Engineer: The target is a HigA-family addiction module antidote protein from Spiribacter, and the binder is a nanobody.

Target sequence: MTGFAPLDGDKRPDAVDQALAPIPPGEVLTDQFMRPRSIRPTLLARAIRVPVNRITEIQCGRRRITAQTALLFARYFSTSPEFWMRLQMEYDLRAARLSRSTRAHLLDISRHVPLPPGHKAKG

Starting nanobody: QVQLVESGGGSVQAGGSLRLSCAASGRTSSIQATAWFRQAPGKERENVAVISWSSGKTYYAESVKGRFTISRDNAKNTVYLQMNSLKPEDTAVYYCAARAILITGGDSYEWEDYWGQGTQVTVSS

A model of the two together, with the target as the first chain:
């Protein structure tokens, strides 16, 4: 499926897609990787040789998944590191788009508007 | 792969309460979040509340904060919206939506959104 569909076909899904809360990558780590395998934070931290608070802070959303951490998770869980980096990138962009201060800042920025190709200016 | 069914809608006087239910079935282990949306006639659909399935964290639209509570019953794969102190402007069709992650081979994923059919809530003055 290519995403959600409107219930009667009249409405654009883009605004609704933006309105769903961003899903922190730490929830994917917890829900799809750790919990199904009965992996507690202390076990994961020991297995990948990091302090346990790195794991718990990622799980609760206080810490980003960095490229280094993505490599460690990729090795341990047999994913690509790009899997984790994409999760983090998508979260960061959605969170920024929902931020009131960022939305206000964006309204103050004019788009660059080039002349169309082949367009002749008229007086 | 996921089906959502809303129930609990109806008519109520202003100041009253209703509780909506969103029952999920199918591949519910892939669901990361459930949200309630509403759409009044002639208006755009708006998010009302969201709950994370893993953390239990919740988010509310400012217009409903303090009056509505979203919650989840893990055993029943059901999310509820308790609506108190209802106002005529809460009149709308309420939709349940879920965002799920589909992970393929450990290398890639896609986000999929699923929607219920909606349940009417009418608040009379």
């Amino acid at each position: 499926m290519t995403g959600f569909a409107p219930l009667d076909g009249d409405k654009r899904p883009d605004a609704v897609d933006q309105a769903l809360a961003p899903i922190p990558p730490g929830e994917v780590l917890t829900d799809q990787f750790m919990r199904p395998r009965s992996i507690r934070p202390t076990l994961l931290a020991r297995a990948i040789r990091v302090p346990v608070n790195r794991i718990t802070e990622i799980q609760c959303g206080r810490r980003r998944i960095t490229a280094q951490t993505a490599l460690l998770f990729a090795r341990y869980f047999s994913t690509s590191p790009e899997f984790w980096m994409r999760l983090q990138m998508e979260y960061d962009l959605r969170a920024a788009r929902l931020s009131r201060s960022t939305r206000a800042h964006l309204l103050d920025i004019s788009r660059h508007v080039p002349l169309p190709p082949g367009h002749k200016a008229k007086g | 792969q996921v089906q959502l069914v809303e129930s609990g809608g109806g008519s109520v006087q202003a100041g009253g309460s209703l509780r909506l239910s969103c029952a999920a079935s199918g591949r519910t282990s892939s669901i990361q979040a459930t949200a309630w949306f509403r759409q009044a006639p002639g208006k755009e659909r708006e998010n009302v509340a969201v709950i994370s399935w893993s953390s239990g964290k919740t988010y509310y639209a400012e217009s409903v904060k303090g009056r509505f509570t979203i919650s989840r019953d893990n055993a029943k794969n059901t999310v509820y919206l308790q609506m108190n102190s209802l106002k005529p402007e809460d009149t709308a069709v309420y939709y349940c939506a879920a965002r799920a992650i589909l992970i393929t081979g450990g290398d890639s994923y896609e986000w999929e959104d699923y929607w219920g059919q909606g349940t009417q809530v009418t608040v009379s003055s």

How does the starting design sit?

Analyst: In the binder's CDR3, Ile101 and Ile103 lie against target Val28, Gln32, Phe33 and Phe83, while Tyr109 and Trp111 reach target Leu87 and Glu90. The CDR2 serines hydrogen-bond to target Glu27, CDR1 meets target Ile23 and Gln32, and the framework covers target Val16. Numbering runs sequentially along each chain, without an antibody scheme. Every structure and every effect on binding here comes from computation, not experiment.

Engineer: The first round is p.Ser55Thr, in the binder's CDR2. What happens?

Analyst: It outperforms the start in silico and becomes the parent, the design on which further mutations are made. Serine hydrogen-bonds to target Glu27, whereas threonine, with its extra methyl, rests against that residue. The pose shifts, and binder Arg99 loses its salt bridge to target Asp17. Better packing may outweigh those polar losses.

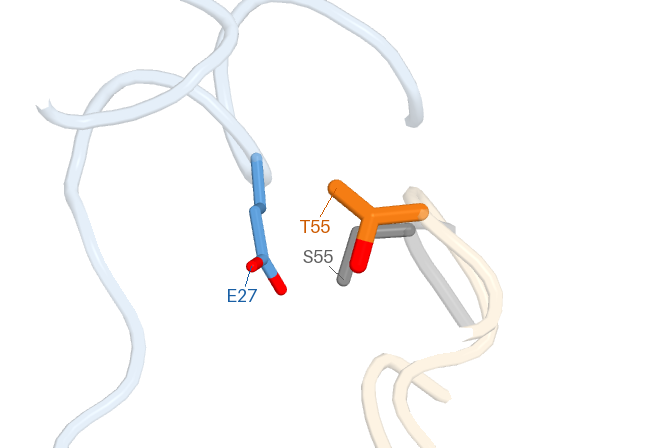
The p.Ser55Thr site beside target Glu27, with the old side chain gray, the new one orange and the target blue. These views use one predicted model apiece and draw its polar contacts as dashes; a bond that most other predictions lack is treated as absent in the text.

Engineer: What about p.Ser54His, next door?

Analyst: It ranks about level with the parent and is not kept. Serine lies against target Glu27 and bonds through its backbone to target Arg35; histidine instead leans on Asp31 and Arg35. The binder moves, restoring its Arg99 salt bridge and bringing its Phe37 against target Ala19, with no net benefit.

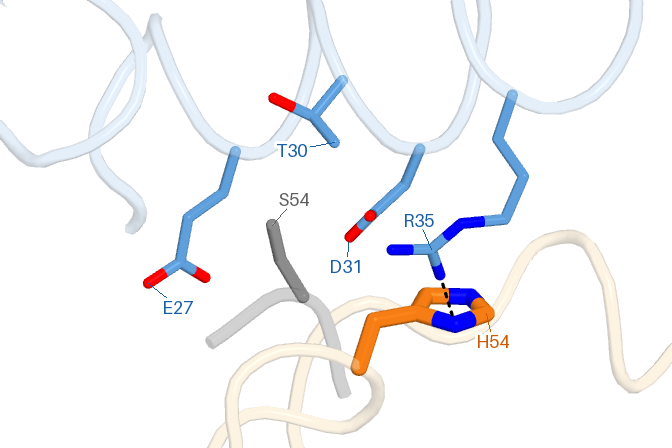
The p.Ser54His site with target Glu27, Thr30, Asp31 and Arg35.

Engineer: How does p.Trp111Val in CDR3 fare?

Analyst: It ranks far worse, so tryptophan stays. The indole covers target Ile23 and Val28 and donates a hydrogen bond to Glu90. The valine variant cannot be placed reliably, but a small aliphatic side chain presumably cannot span that surface, and it has no donor.

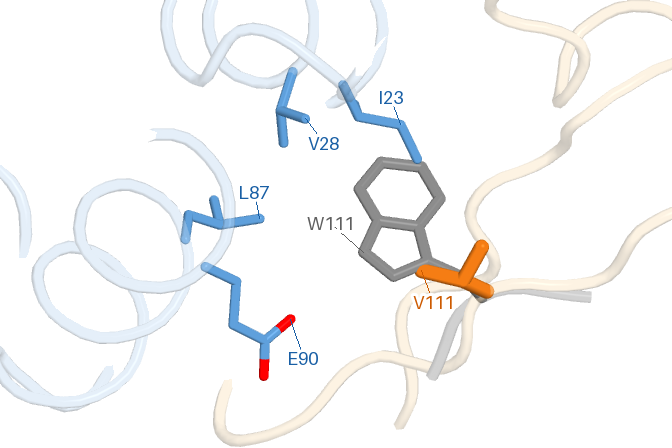
The p.Trp111Val site with target Ile23, Val28, Leu87 and Glu90.

Engineer: And p.Ser54Gly, back in CDR2?

Analyst: The ranking is essentially unchanged, and the parent stands. Glycine gives up serine's contacts with target Glu27 and Arg35 for a backbone hydrogen bond to Asp31, while binder Gln32 gains a bond to target Gln32. The serine side chain appears dispensable.

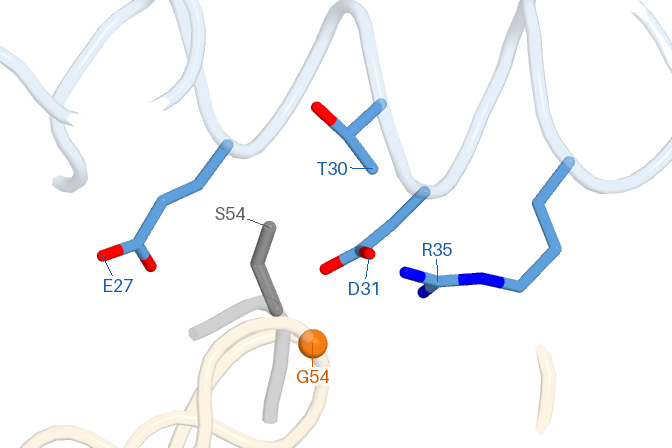
The p.Ser54Gly site with target Glu27, Thr30, Asp31 and Arg35.

Engineer: What does p.Ala97Tyr do at the base of CDR3?

Analyst: It ranks better and is carried forward. Alanine touches target Phe4, whereas tyrosine, in a shifted pose, lies against Val16 and Leu20 on a target helix. A broad ring plausibly suits those nonpolar side chains. Binder Arg99 also regains its salt bridge to target Asp17, and binder Trp115 meets target Val16, so the benefit may be partly indirect.

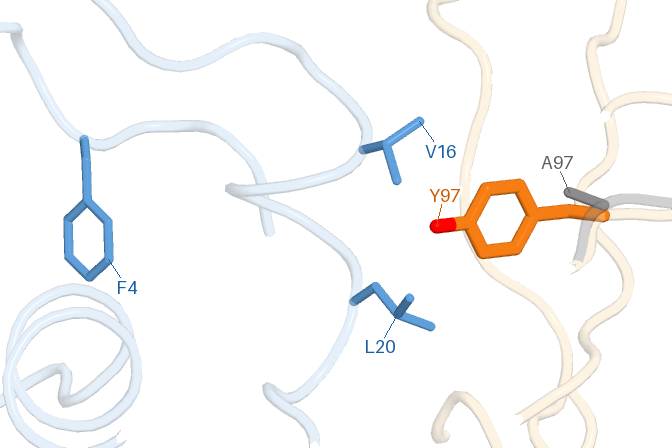
The p.Ala97Tyr site with target Phe4, Val16 and Leu20.

Engineer: Further along CDR3, how does p.Ile103Pro compare?

Analyst: It underperforms heavily in silico and is dropped. Isoleucine nestles against target Gln32, Phe33 and Phe83. No dependable pose emerges for proline, which may fill this aromatic patch poorly or distort the loop by restricting its backbone.

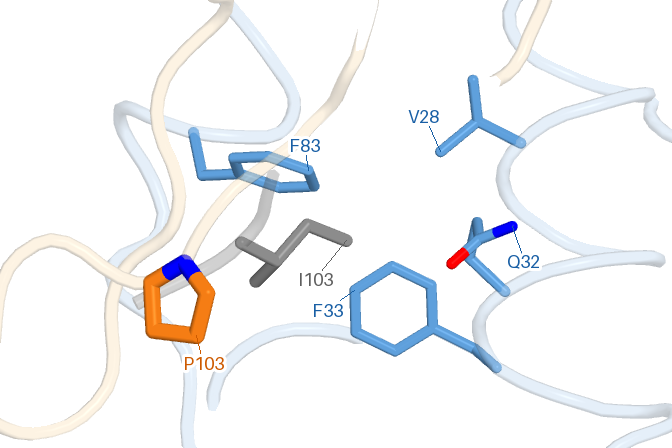
The p.Ile103Pro site with target Val28, Gln32, Phe33 and Phe83.

Engineer: What comes of p.Thr55Asn/p.Ile103Tyr/p.Gly106Ser, spanning CDR2 and CDR3?

Analyst: The combination ranks far below the parent and is discarded. In the parent, Thr55 touches target Glu27, Ile103 occupies the aromatic patch, and Gly106 makes a backbone-to-backbone hydrogen bond with target Ser80. The variant's placement is uncertain. Tyrosine could be too bulky for the patch, but this round cannot separate the three mutations.

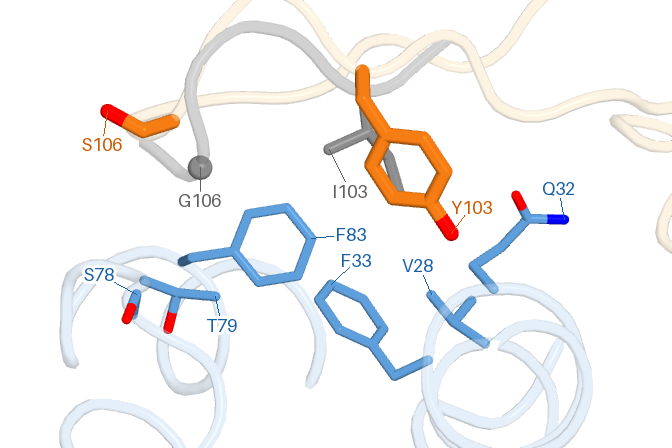
The p.Ile103Tyr/p.Gly106Ser sites, laid onto the parent's pose, with target Gln32, Phe33, Ser78, Thr79 and Phe83.

Engineer: And p.Ser29Thr/p.Ile31Gln/p.Ile103Leu, across CDR1 and CDR3?

Analyst: This also ranks far worse, leaving the parent in place. Binder Ser29 originally bonds through its backbone to target Gln32, and binder Ile31 only grazes target Asp31. Leucine preserves the hydrophobicity of Ile103 but branches differently, which might spoil its fit against the phenylalanines. With no trustworthy pose and two accompanying mutations, that remains a guess.

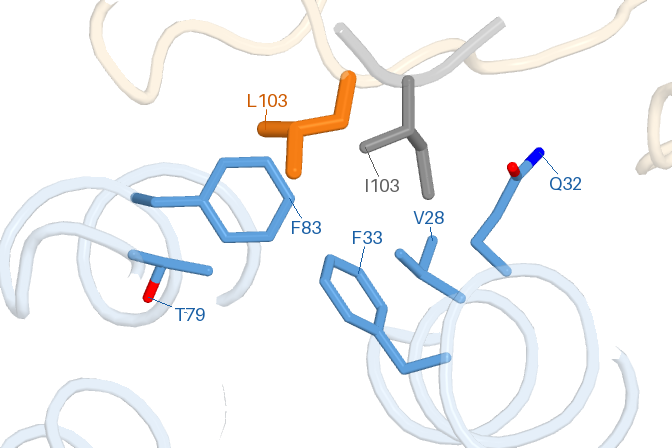
The p.Ile103Leu site with target Val28, Gln32, Phe33, Thr79 and Phe83.

Engineer: How about p.Ser54Phe/p.Ile101Tyr/p.Ile103Val, in CDR2 and CDR3?

Analyst: It underperforms by a wide margin in silico and is set aside. Binder Ser54 sits by target Glu27, Asp31 and Arg35, and binder Ile101 against target Val28 and Gln32. Aromatic rings might crowd either site, while valine offers less side chain to the patch that Ile103 fills. The model gives no reliable arrangement, and no single mutation can be blamed.

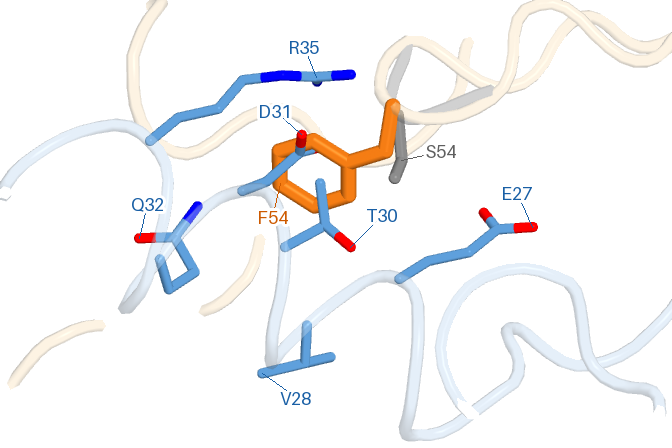
The p.Ser54Phe site, laid onto the parent's pose, with target Glu27, Thr30, Asp31 and Arg35.

Engineer: What happens with p.Ile103Met alone?

Analyst: Methionine ranks far worse, so isoleucine remains. The contacts with target Gln32, Phe33 and Phe83 give way to an unresolved pose. Since methionine is nonpolar and similar in size, hydrophobicity alone seems insufficient. The patch, or the loop itself, probably favors isoleucine's compact, beta-branched shape.

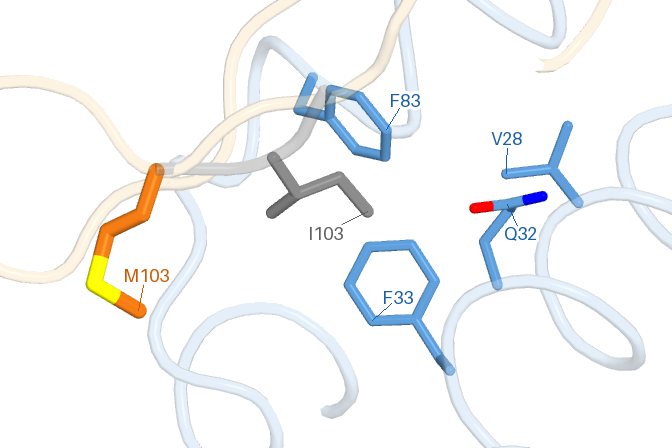
The p.Ile103Met site with target Val28, Gln32, Phe33 and Phe83.

Engineer: Where does p.Ser29His/p.Gly106Arg/p.Trp111Tyr, in CDR1 and CDR3, rank?

Analyst: Far below the parent, and it is not kept. His29 retains the backbone bond to target Gln32, and Arg106 retains the one to target Ser80 while adding contacts with Thr79. Tyr111 still touches target Ile23 but loses Val28 and the Glu90 hydrogen bond. As the pose shifts, binder Gln32 lets go of target Val28 and Asp31, and binder Ser52 loses its bond to target Glu27. Losing the indole is a plausible cause, given the valine result, though it is not isolated here.

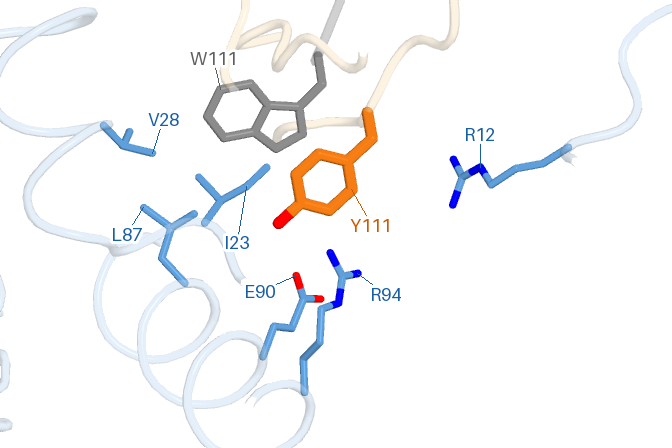
The p.Trp111Tyr site with target Ile23, Val28, Leu87 and Glu90.

Engineer: What is the effect of p.Arg99Ile in CDR3?

Analyst: It underperforms severely in silico, and arginine stays. In this parent, Arg99 forms a salt bridge with target Asp17 and lies along Leu20 and Ile23, although it is near the target's like-charged Arg94. Isoleucine yields no credible pose. Losing polarity and reach, or adding a branch near the backbone, may cost more than relieving that repulsion gains.

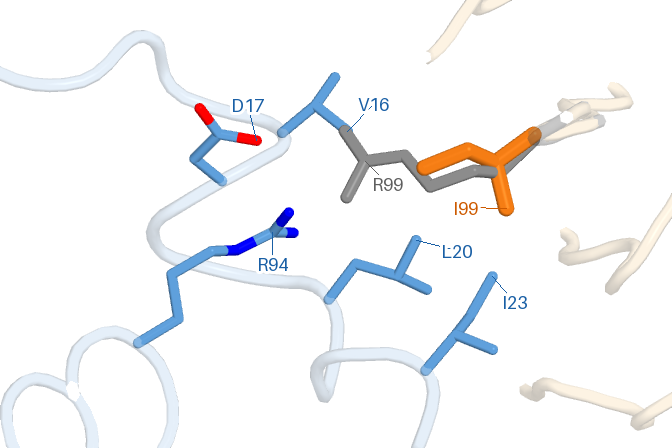
The p.Arg99Ile site, laid onto the parent's pose, with target Asp17, Leu20, Ile23 and Arg94.

Engineer: And p.Gln32Met, in the binder's CDR1?

Analyst: That outperforms the parent in silico and replaces it. Glutamine touches target Ile23 and Val28, and hydrogen-bonds to Asp31 and the Val28 backbone. Methionine gives up those bonds but fits against target Ile23, Glu27, Val28, Asp31 and Gln32, suggesting that a flexible nonpolar chain suits this surface. Elsewhere, binder Ser54 trades its bond to target Asp31 for packing, and binder Arg99 stops resting on target Leu20.

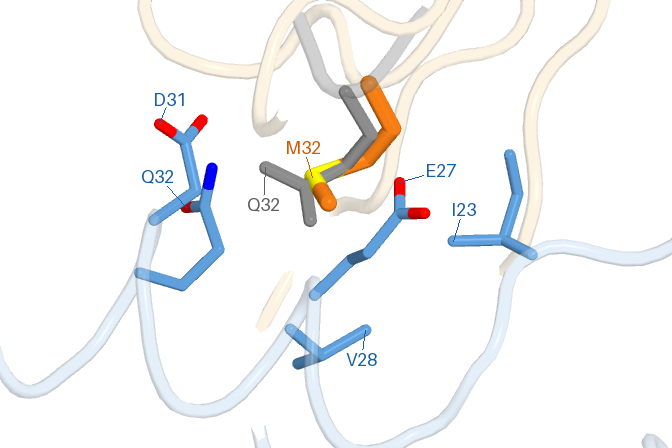
The p.Gln32Met site with target Ile23, Glu27, Val28, Asp31 and Gln32.

Engineer: How does p.Ser52Arg/p.Trp53His/p.Ser54Ala, all in CDR2, fare?

Analyst: It ranks better, and all three mutations enter the parent. Where Ser52 hydrogen-bonds to target Glu27, arginine forms a salt bridge, lies against target Pro24 and Glu27, and bonds to the Pro22 backbone. His53, like the tryptophan, only brushes target Asp31 and Arg35. Ala54 keeps serine's contacts and adds target Thr30. Charge pairing is an attractive explanation, but the gain belongs to the set.

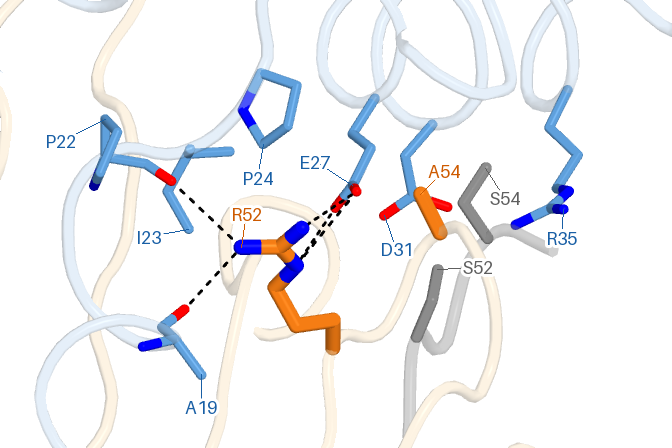
The p.Ser52Arg/p.Ser54Ala sites with target Pro22, Pro24, Glu27, Asp31 and Arg35.

Engineer: What about p.Arg99Asn in CDR3?

Analyst: It roughly ties with the parent, which is retained. By now Arg99 only hydrogen-bonds to the backbone of target Leu20, and asparagine makes glancing contact with Leu20 and Ile23. With the salt bridge already absent, there may be little to lose. Isoleucine's poor result comes from a different parent, so either context or side-chain chemistry could explain the contrast.

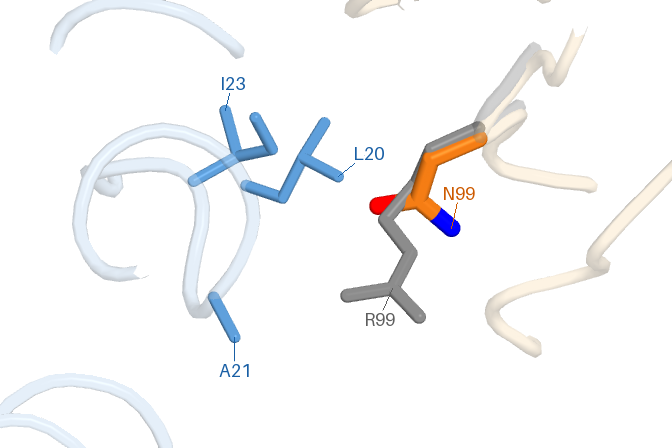
The p.Arg99Asn site with target Leu20, Ala21 and Ile23.

Engineer: Which design is best overall?

Analyst: The one carrying p.Gln32Met/p.Ser52Arg/p.Trp53His/p.Ser54Ala/p.Ser55Thr/p.Ala97Tyr. It ranks far better than the start, and its interface is predicted with confidence.

Final sequence: QVQLVESGGGSVQAGGSLRLSCAASGRTSSIMATAWFRQAPGKERENVAVIRHATGKTYYAESVKGRFTISRDNAKNTVYLQMNSLKPEDTAVYYCYARAILITGGDSYEWEDYWGQGTQVTVSS

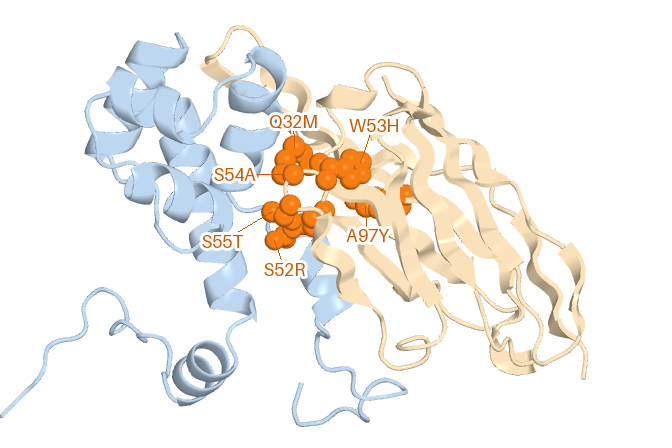
The whole final complex, with the target pale blue, the binder pale orange and side chains that differ from the start as orange spheres.

Engineer: So what does this target want from a binder?

Analyst: The predictions favor a closely fitted hydrophobic CDR3, with Ile103 against target Phe33 and Phe83, and Trp111 covering target Ile23 and Val28 while bonding to Glu90. Binder Ile101, Gly106 and Tyr109 also sit in the interface, though no round tests them individually.

Around that core, they favor tyrosine at binder position 97 against target Leu20, methionine at 32 over target Ile23 and Val28, and threonine at 55 beside target Glu27. Arginine at 52 pairs with that glutamate, but its support comes only together with His53 and Ala54. Binder position 54 tolerates several side chains, and 99 accepts arginine or asparagine in the final setting.

The predictions argue against replacing binder Ile103, even with another nonpolar residue, shrinking Trp111, or putting isoleucine at 99.